Client: My target is a bacterial HTH merR-type domain-containing protein, possibly just one domain of it, and my binder is a nanobody.

Target sequence: MTTTPEAATITPSMARQHNLTPGQVAEMFNVNPKTVARWASTGVLPSIRTPGGHRRFREADVVALLNR

Starting nanobody: QVQLVESGGGLVRTGGSLRLSCAASGSLDSPNTFKWYRQAPGLQREWIATISSSGRVLYASSVEGRFTGSRENEETVYLYLNNLEPEDTAVYYCEVTLRGGRASYWGQGTQVTVSS

Computed backbone of the complex, before any changes:
């Protein structure tokens, strides 16, 4: 589900949990937002897309990546 | 070459509080990201918090709600340790990561000891 964001129904809970933007994630790792986009597209970091097509990330998934 | 220096550790009773500091010996490039880790004797190093260039902080679940990170400026961050427990006894380290995530610097650590 996390690697195919447009195929899954997004619940209100999932929408609330996915409140981080690519830019906010990029700041946590001090990388270019394009790197975060690549992580999303390759499945390294799960993401969803908003109705407008923008990627969003769940804090728990970012924390898991930081904790590796 | 820049070095990070942690300070503020010490001996404190259960339920006590400490403020740790991490300061660079010189100027750091912007943007940068600081992380706090800890390591108890015989255990693996544990990530506990990350402080972004804008000051946003993410925490490990083990410390969320008890520890607070903050950024003073490009070269200095803090970690406020509250409601300390004996299990928080460890050497606390900071790390700074520079642009691109490729270069990083580490401190020597500061000891925190929490007694019963």
């Amino acid at each position: 589900m996390t690697t195919t964001p447009e195929a899954a129904t997004i619940t209100p809970s999932m929408a609330r949990q996915h409140n981080l933007t690519p830019g906010q994630v990029a700041e946590m790792f001090n990388v270019n937002p394009k790197t975060v986009a690549r992580w999303a597209s390759t499945g390294v970091l799960p993401s969803i897309r908003t109705p407008g097509g923008h990627r969003r990330f769940r804090e728990a998934d970012v924390v898991a990546l930081l904790n590796r | 070459q820049v070095q990070l220096v942690e300070s503020g550790g010490g001996l404190v009773r259960t339920g006590g509080s400490l403020r740790l500091s991490c300061a660079a010996s010189g100027s750091l490039d912007s943007p940068n990201t600081f992380k706090w880790y800890r390591q108890a004797p015989g255990l693996q190093r544990e990530w506990i918090a990350t402080i972004s260039s804008s000051g946003r902080v993410l925490y490990a679940s083990s410390v969320e709600g008890r520890f607070t990170g903050s950024r003073e400026n490009e070269e200095t961050v803090y970690l406020y340790l509250n409601n300390l427990e004996p299990e928080d006894t460890a050497v606390y380290y900071c790390e700074v990561t520079l642009r691109g995530g490729r270069a990083s610097y580490w401190g020597q650590g500061t000891q925190v000891t929490v007694s019963s």

What is the site like?

Consultant: Its helices supply hydrophobic Met28, Phe29, Val62, Val63 and Leu66, along with polar Gln24, Glu27, Glu59 and Asn67. Loops add Leu20, Asn30 and Val31. The nanobody's CDR2 and framework Trp47 rest against the helices, while CDR1 and CDR3 meet Asn30. Numbering runs sequentially along each chain, without an antibody scheme. All structures and outcomes here are computed predictions, plausible but unconfirmed by measurement.

Client: What does L98G, in the nanobody's CDR3, do?

Consultant: It is predicted to boost binding, and this variant becomes the current lead. Leucine and glycine both hydrogen-bond to the target's Asn30 through their backbone, so the contacts don't explain the gain. Glycine may let the loop bend more comfortably.

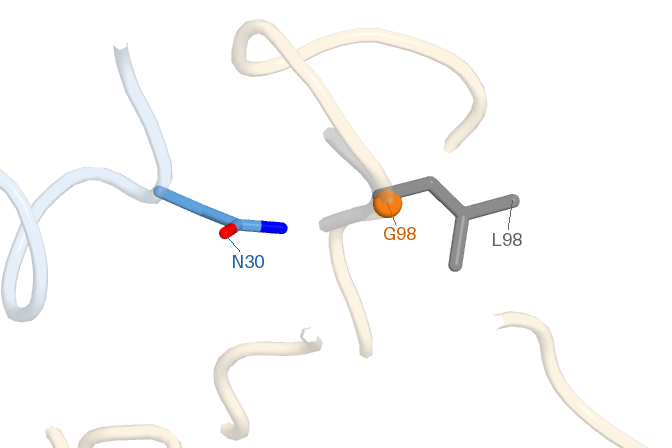
L98G beside target Asn30, with the old side chain gray, the new one orange and target residues blue, as in all the close-ups. These views use one predicted model apiece and draw its polar contacts as dashes; the text counts only contacts that most of the models share.

Client: And P31Y, in CDR1?

Consultant: That variant is predicted to bind far worse than the current lead. Pro31 makes a backbone hydrogen bond to the target's Asn30, but with tyrosine the nanobody has no reliable placement. The bulky ring may be hard to accommodate.

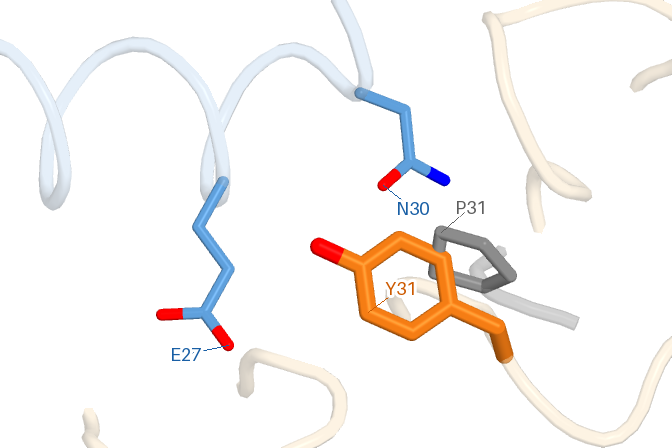
P31Y with target Glu27 and Asn30.

Client: What about P31F?

Consultant: It too is predicted to diminish binding sharply. The pose becomes uncertain, and proline's bond to Asn30 with it. Since phenylalanine lacks tyrosine's hydroxyl, the aromatic ring is the likelier problem.

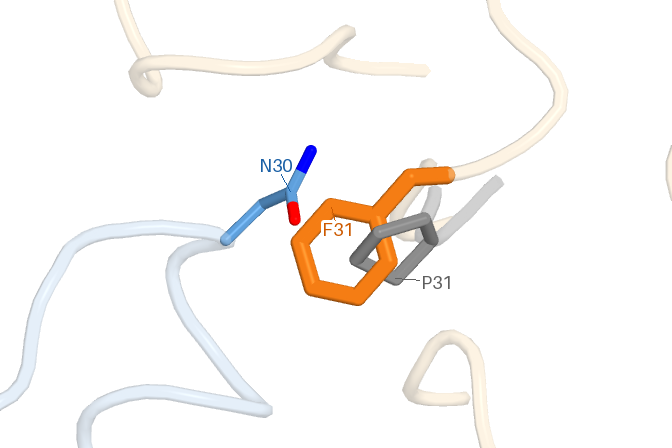
P31F near target Asn30.

Client: How does T33H, also in CDR1, fare?

Consultant: It is predicted to bind much worse. Thr33 hydrogen-bonds to the backbone of the target's Glu27, whereas histidine yields no dependable pose. Approaching a backbone that closely probably suits a short hydroxyl side chain better than a ring.

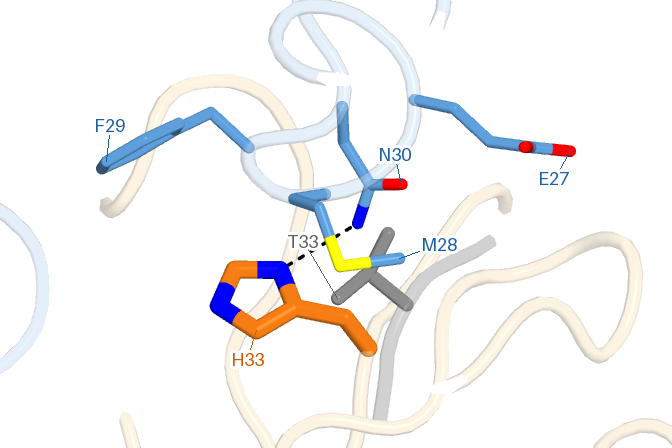
T33H among target Glu27, Met28, Phe29 and Asn30.

Client: Staying in CDR1, what about K35D?

Consultant: The edit is predicted to diminish binding greatly. Lys35 only grazes the target's Leu66, and the aspartate variant cannot be placed with confidence. So light a contact doesn't explain the loss, though reversing the charge might disturb the nanobody's own loops.

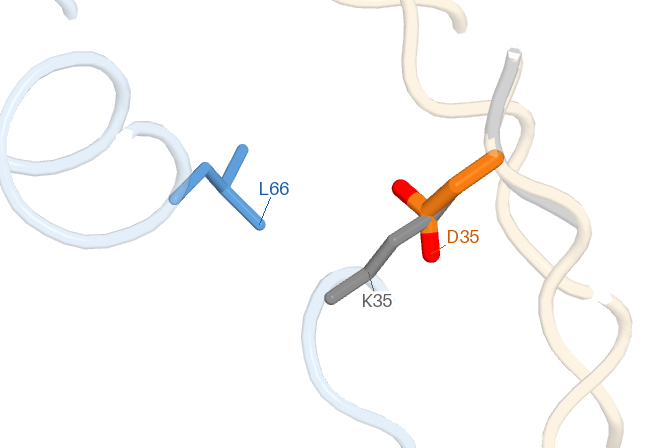
K35D laid onto the earlier design's pose, with target Leu66.

Client: What happens with G100H in CDR3?

Consultant: This variant is predicted to bind worse. Gly100 forms a backbone-to-backbone hydrogen bond with the target's Asn30, and histidine keeps it. The cost may instead lie in fitting a side chain into this part of the loop.

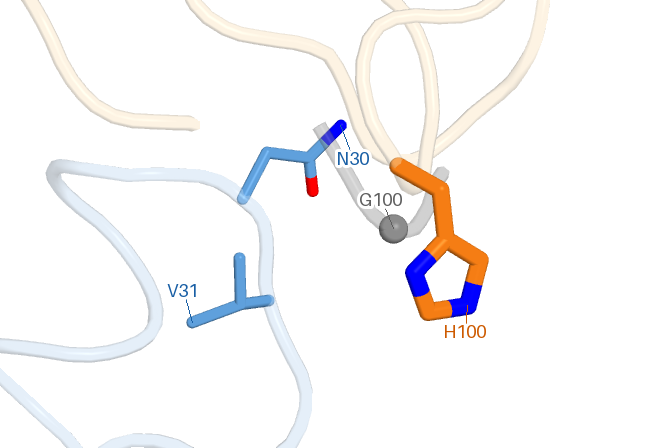
G100H beside target Asn30 and Val31.

Client: And G100Y?

Consultant: Tyrosine is also predicted to diminish binding. Where glycine pairs with the Asn30 backbone, this variant has no well-defined pose. The loop may need a backbone shape that glycine adopts most easily.

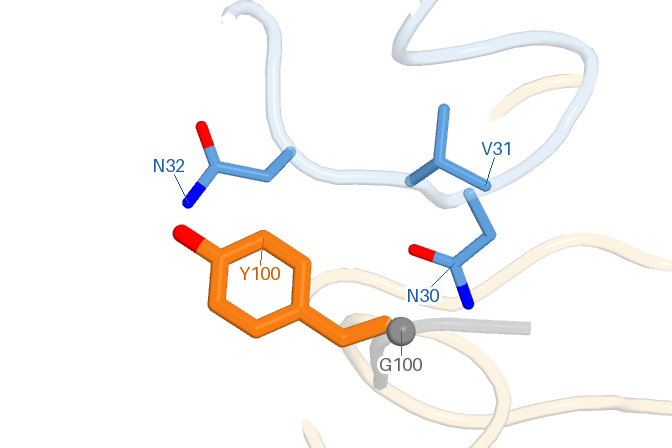
G100Y with target Asn30, Val31 and Asn32.

Client: What about G101L, next door?

Consultant: It is predicted to bind worse. Gly101 also bonds to the backbone of the target's Asn30, and leucine leaves the binding geometry unresolved. A branched side chain could hinder the close approach of the two main chains.

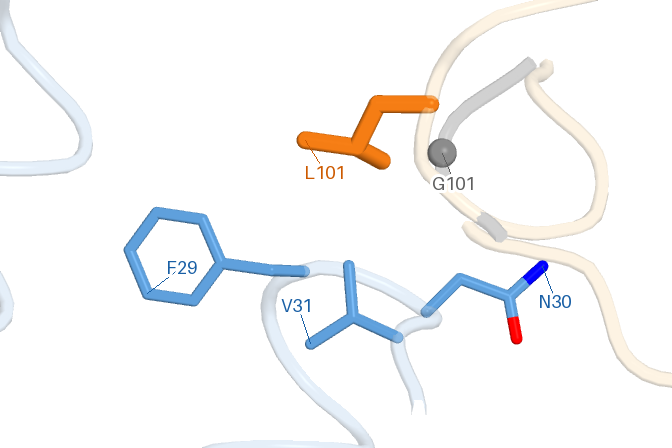
G101L laid onto the earlier design's pose, with target Phe29, Asn30 and Val31.

Client: Back in CDR1, what does T33M do?

Consultant: Methionine is predicted to diminish binding, though less severely than histidine. No trustworthy pose emerges. Both replacements are larger than threonine and lack its hydroxyl, so either size or loss of the bond to the target's Glu27 could be responsible.

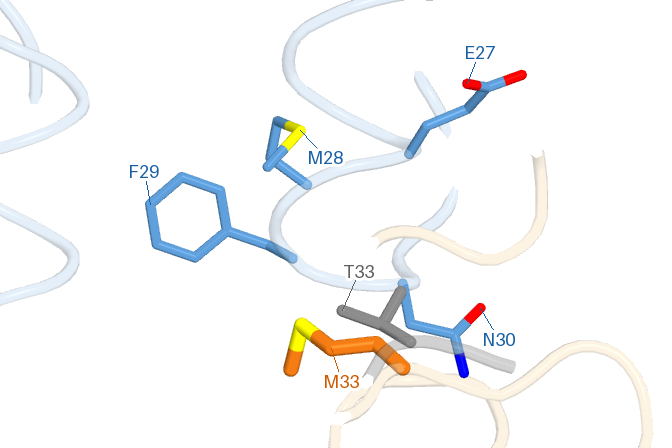
T33M among target Glu27, Met28, Phe29 and Asn30.

Client: How about L58D, in CDR2?

Consultant: The variant is predicted to bind worse. Leu58 nestles against the target's Met28, Glu59, Val62, Val63 and Leu66, while aspartate gives no convincing placement. A negative charge is probably ill suited to a largely hydrophobic patch bordered by a glutamate.

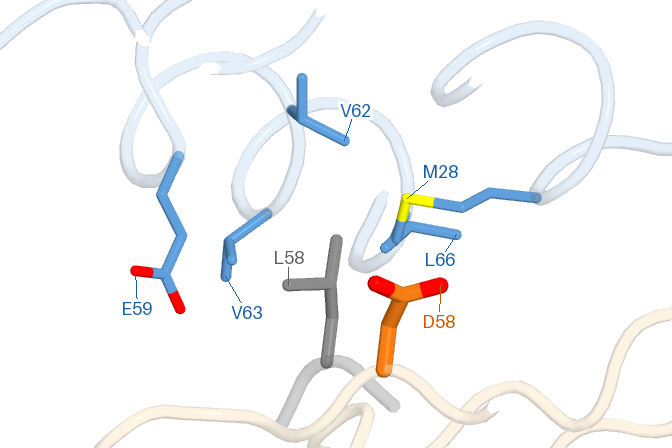
L58D facing target Met28, Glu59, Val62, Val63 and Leu66.

Client: And P31I in CDR1?

Consultant: Isoleucine is predicted to diminish binding, although less than the aromatics do. Proline's link to the target's Asn30 again gives way to an uncertain pose. Branching close to the backbone may be awkward here.

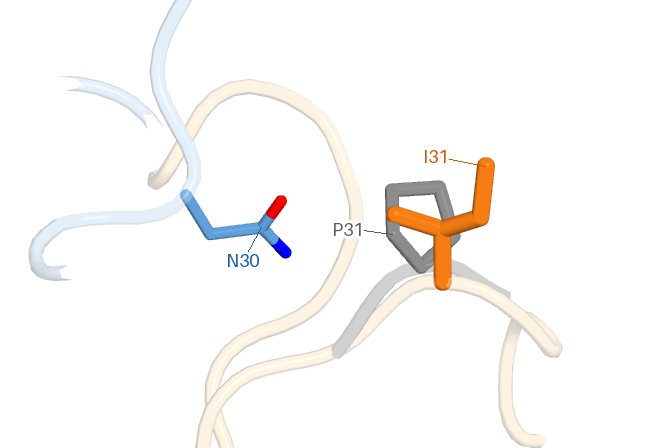
P31I near target Asn30.

Client: What does T97V do in CDR3?

Consultant: This variant is predicted to bind better, and it becomes the current lead, carrying L98G with it. The backbone hydrogen bond to the target's Asn30 persists. Valine resembles threonine in shape but has a methyl in place of the hydroxyl, which suggests a preference for a nonpolar side chain.

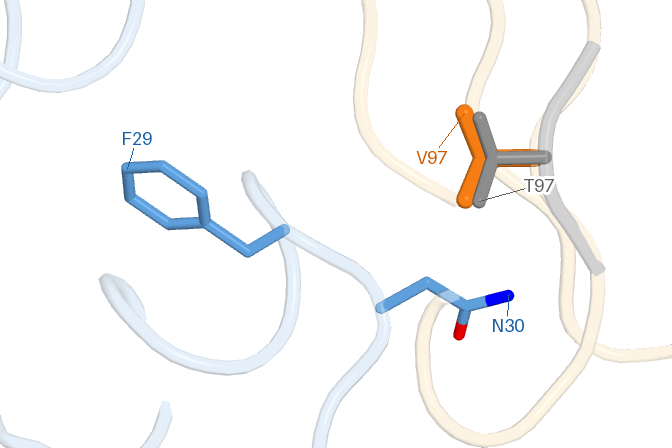
T97V beside target Phe29 and Asn30.

Client: What if that valine changes again, with V97N?

Consultant: Asparagine is predicted to diminish binding steeply. The backbone hydrogen bond dwindles to a faint contact with Asn30. Threonine and valine both branch at the beta carbon, which may hold the backbone in a bonding position that asparagine doesn't maintain.

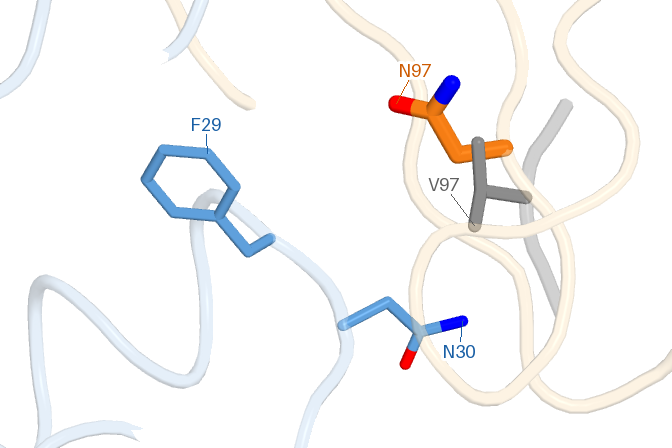
V97N beside target Phe29 and Asn30.

Client: How does G100D fare in that loop?

Consultant: It is predicted to bind worse than the current lead, although the backbone pairing with the target's Asn30 survives. Histidine, tyrosine and aspartate differ widely yet all fall short, so glycine's lack of a side chain seems to be what matters.

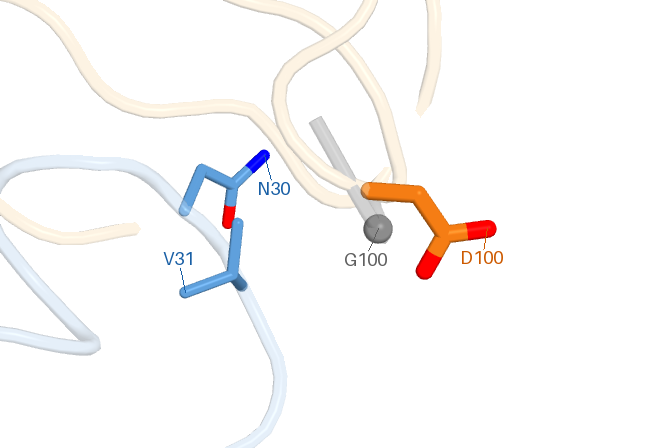
G100D with target Asn30 and Val31.

Client: What about L58M in CDR2?

Consultant: Methionine is predicted to boost binding, so it joins T97V and L98G in the current lead. It touches the same target residues as leucine: Met28, Glu59, Val62, Val63 and Leu66. Unlike aspartate it keeps the contact hydrophobic, and its flexible chain may follow the surface more closely than leucine does.

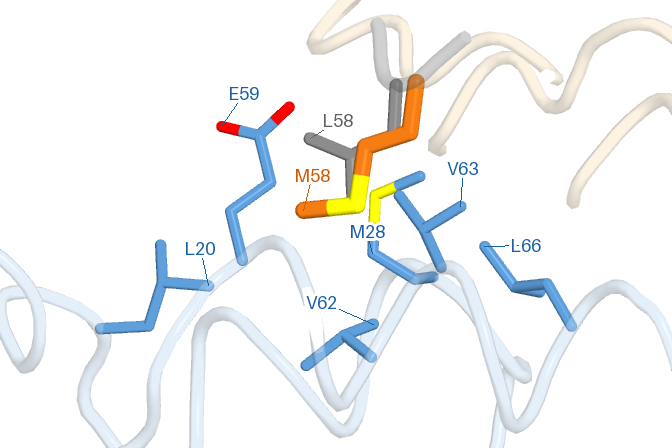
L58M with target Leu20, Met28, Glu59, Val62, Val63 and Leu66.

Client: And A103S, in CDR3?

Consultant: That variant is predicted to bind worse. Neither alanine nor serine is in lasting contact with the target, so the interface offers no explanation. An effect on loop shape is possible.

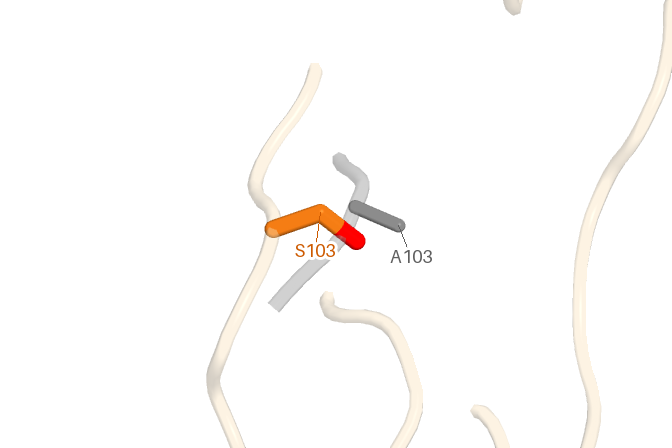
A103S, with no target residue close enough to be drawn.

Client: What happens with S52H in CDR2?

Consultant: It is predicted to diminish binding drastically. Ser52 tucks against the target's Glu27 and Met28, and with histidine the nanobody has no clear position. The space probably fits a small residue and would be crowded by a ring.

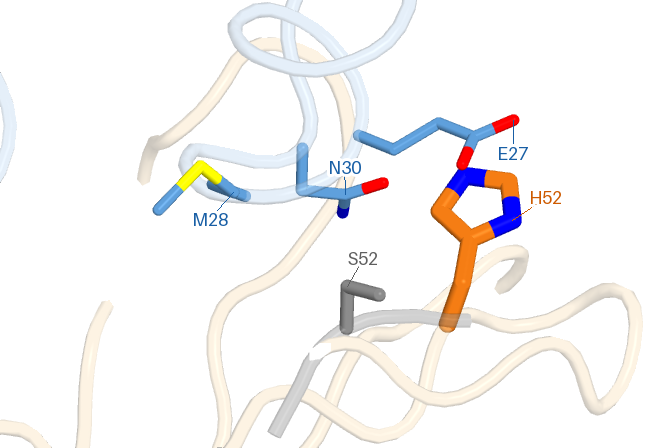
S52H near target Glu27, Met28 and Asn30.

Client: What about P31K in CDR1?

Consultant: Predicted binding is essentially unchanged, and the current lead keeps proline. Lysine preserves the backbone hydrogen bond to the target's Asn30, so proline is not indispensable. A slender, flexible chain may avoid the crowding that aromatic rings or branched isoleucine could cause.

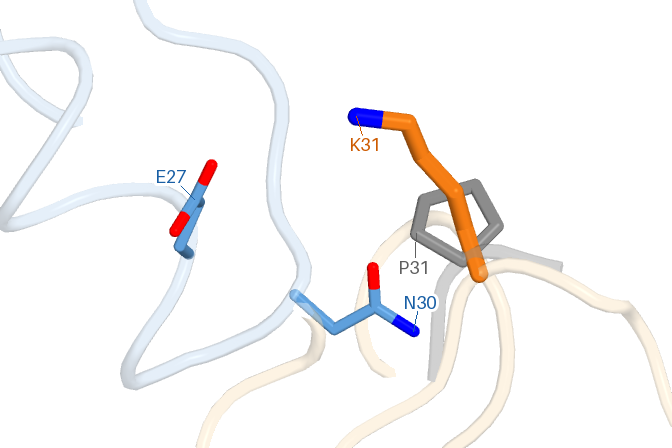
P31K with target Glu27 and Asn30.

Client: Which design comes out best overall?

Consultant: The one with L58M/T97V/L98G. It is predicted to bind far better than the starting nanobody, though confidence in its modelled interface is only moderate.

Final sequence: QVQLVESGGGLVRTGGSLRLSCAASGSLDSPNTFKWYRQAPGLQREWIATISSSGRVMYASSVEGRFTGSRENEETVYLYLNNLEPEDTAVYYCEVVGRGGRASYWGQGTQVTVSS

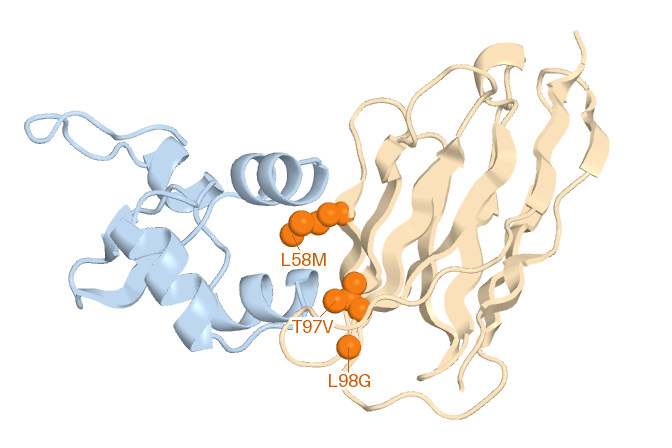
The whole final complex, with the target pale blue, the binder pale orange and the side chains that differ from the start as orange spheres.

Client: So what does this target want from a binder?

Consultant: The predictions favor backbone hydrogen bonds around the target's Asn30, combined with hydrophobic packing on its helices. The nanobody reaches Asn30 through positions 31, 97, 98, 100 and 101. These do best with proline or lysine at 31, a compact nonpolar valine at 97, and glycine at the other three.

On the helices, the predictions favor flexible, hydrophobic Met58 against the target's Met28, Val62, Val63 and Leu66, with small Thr33 and Ser52 by its Glu27. The nanobody's Trp47, Thr50 and Arg56 add packing and Ser54 hydrogen-bonds to that glutamate, but no variant tests them.

The changes to avoid are aromatics or isoleucine at 31, larger residues at 33 and 52, aspartate at 58, asparagine at 97, and side chains at 100 and 101. Keeping the nanobody's Lys35 and Ala103 is also favored, even though they have little or no contact with the target.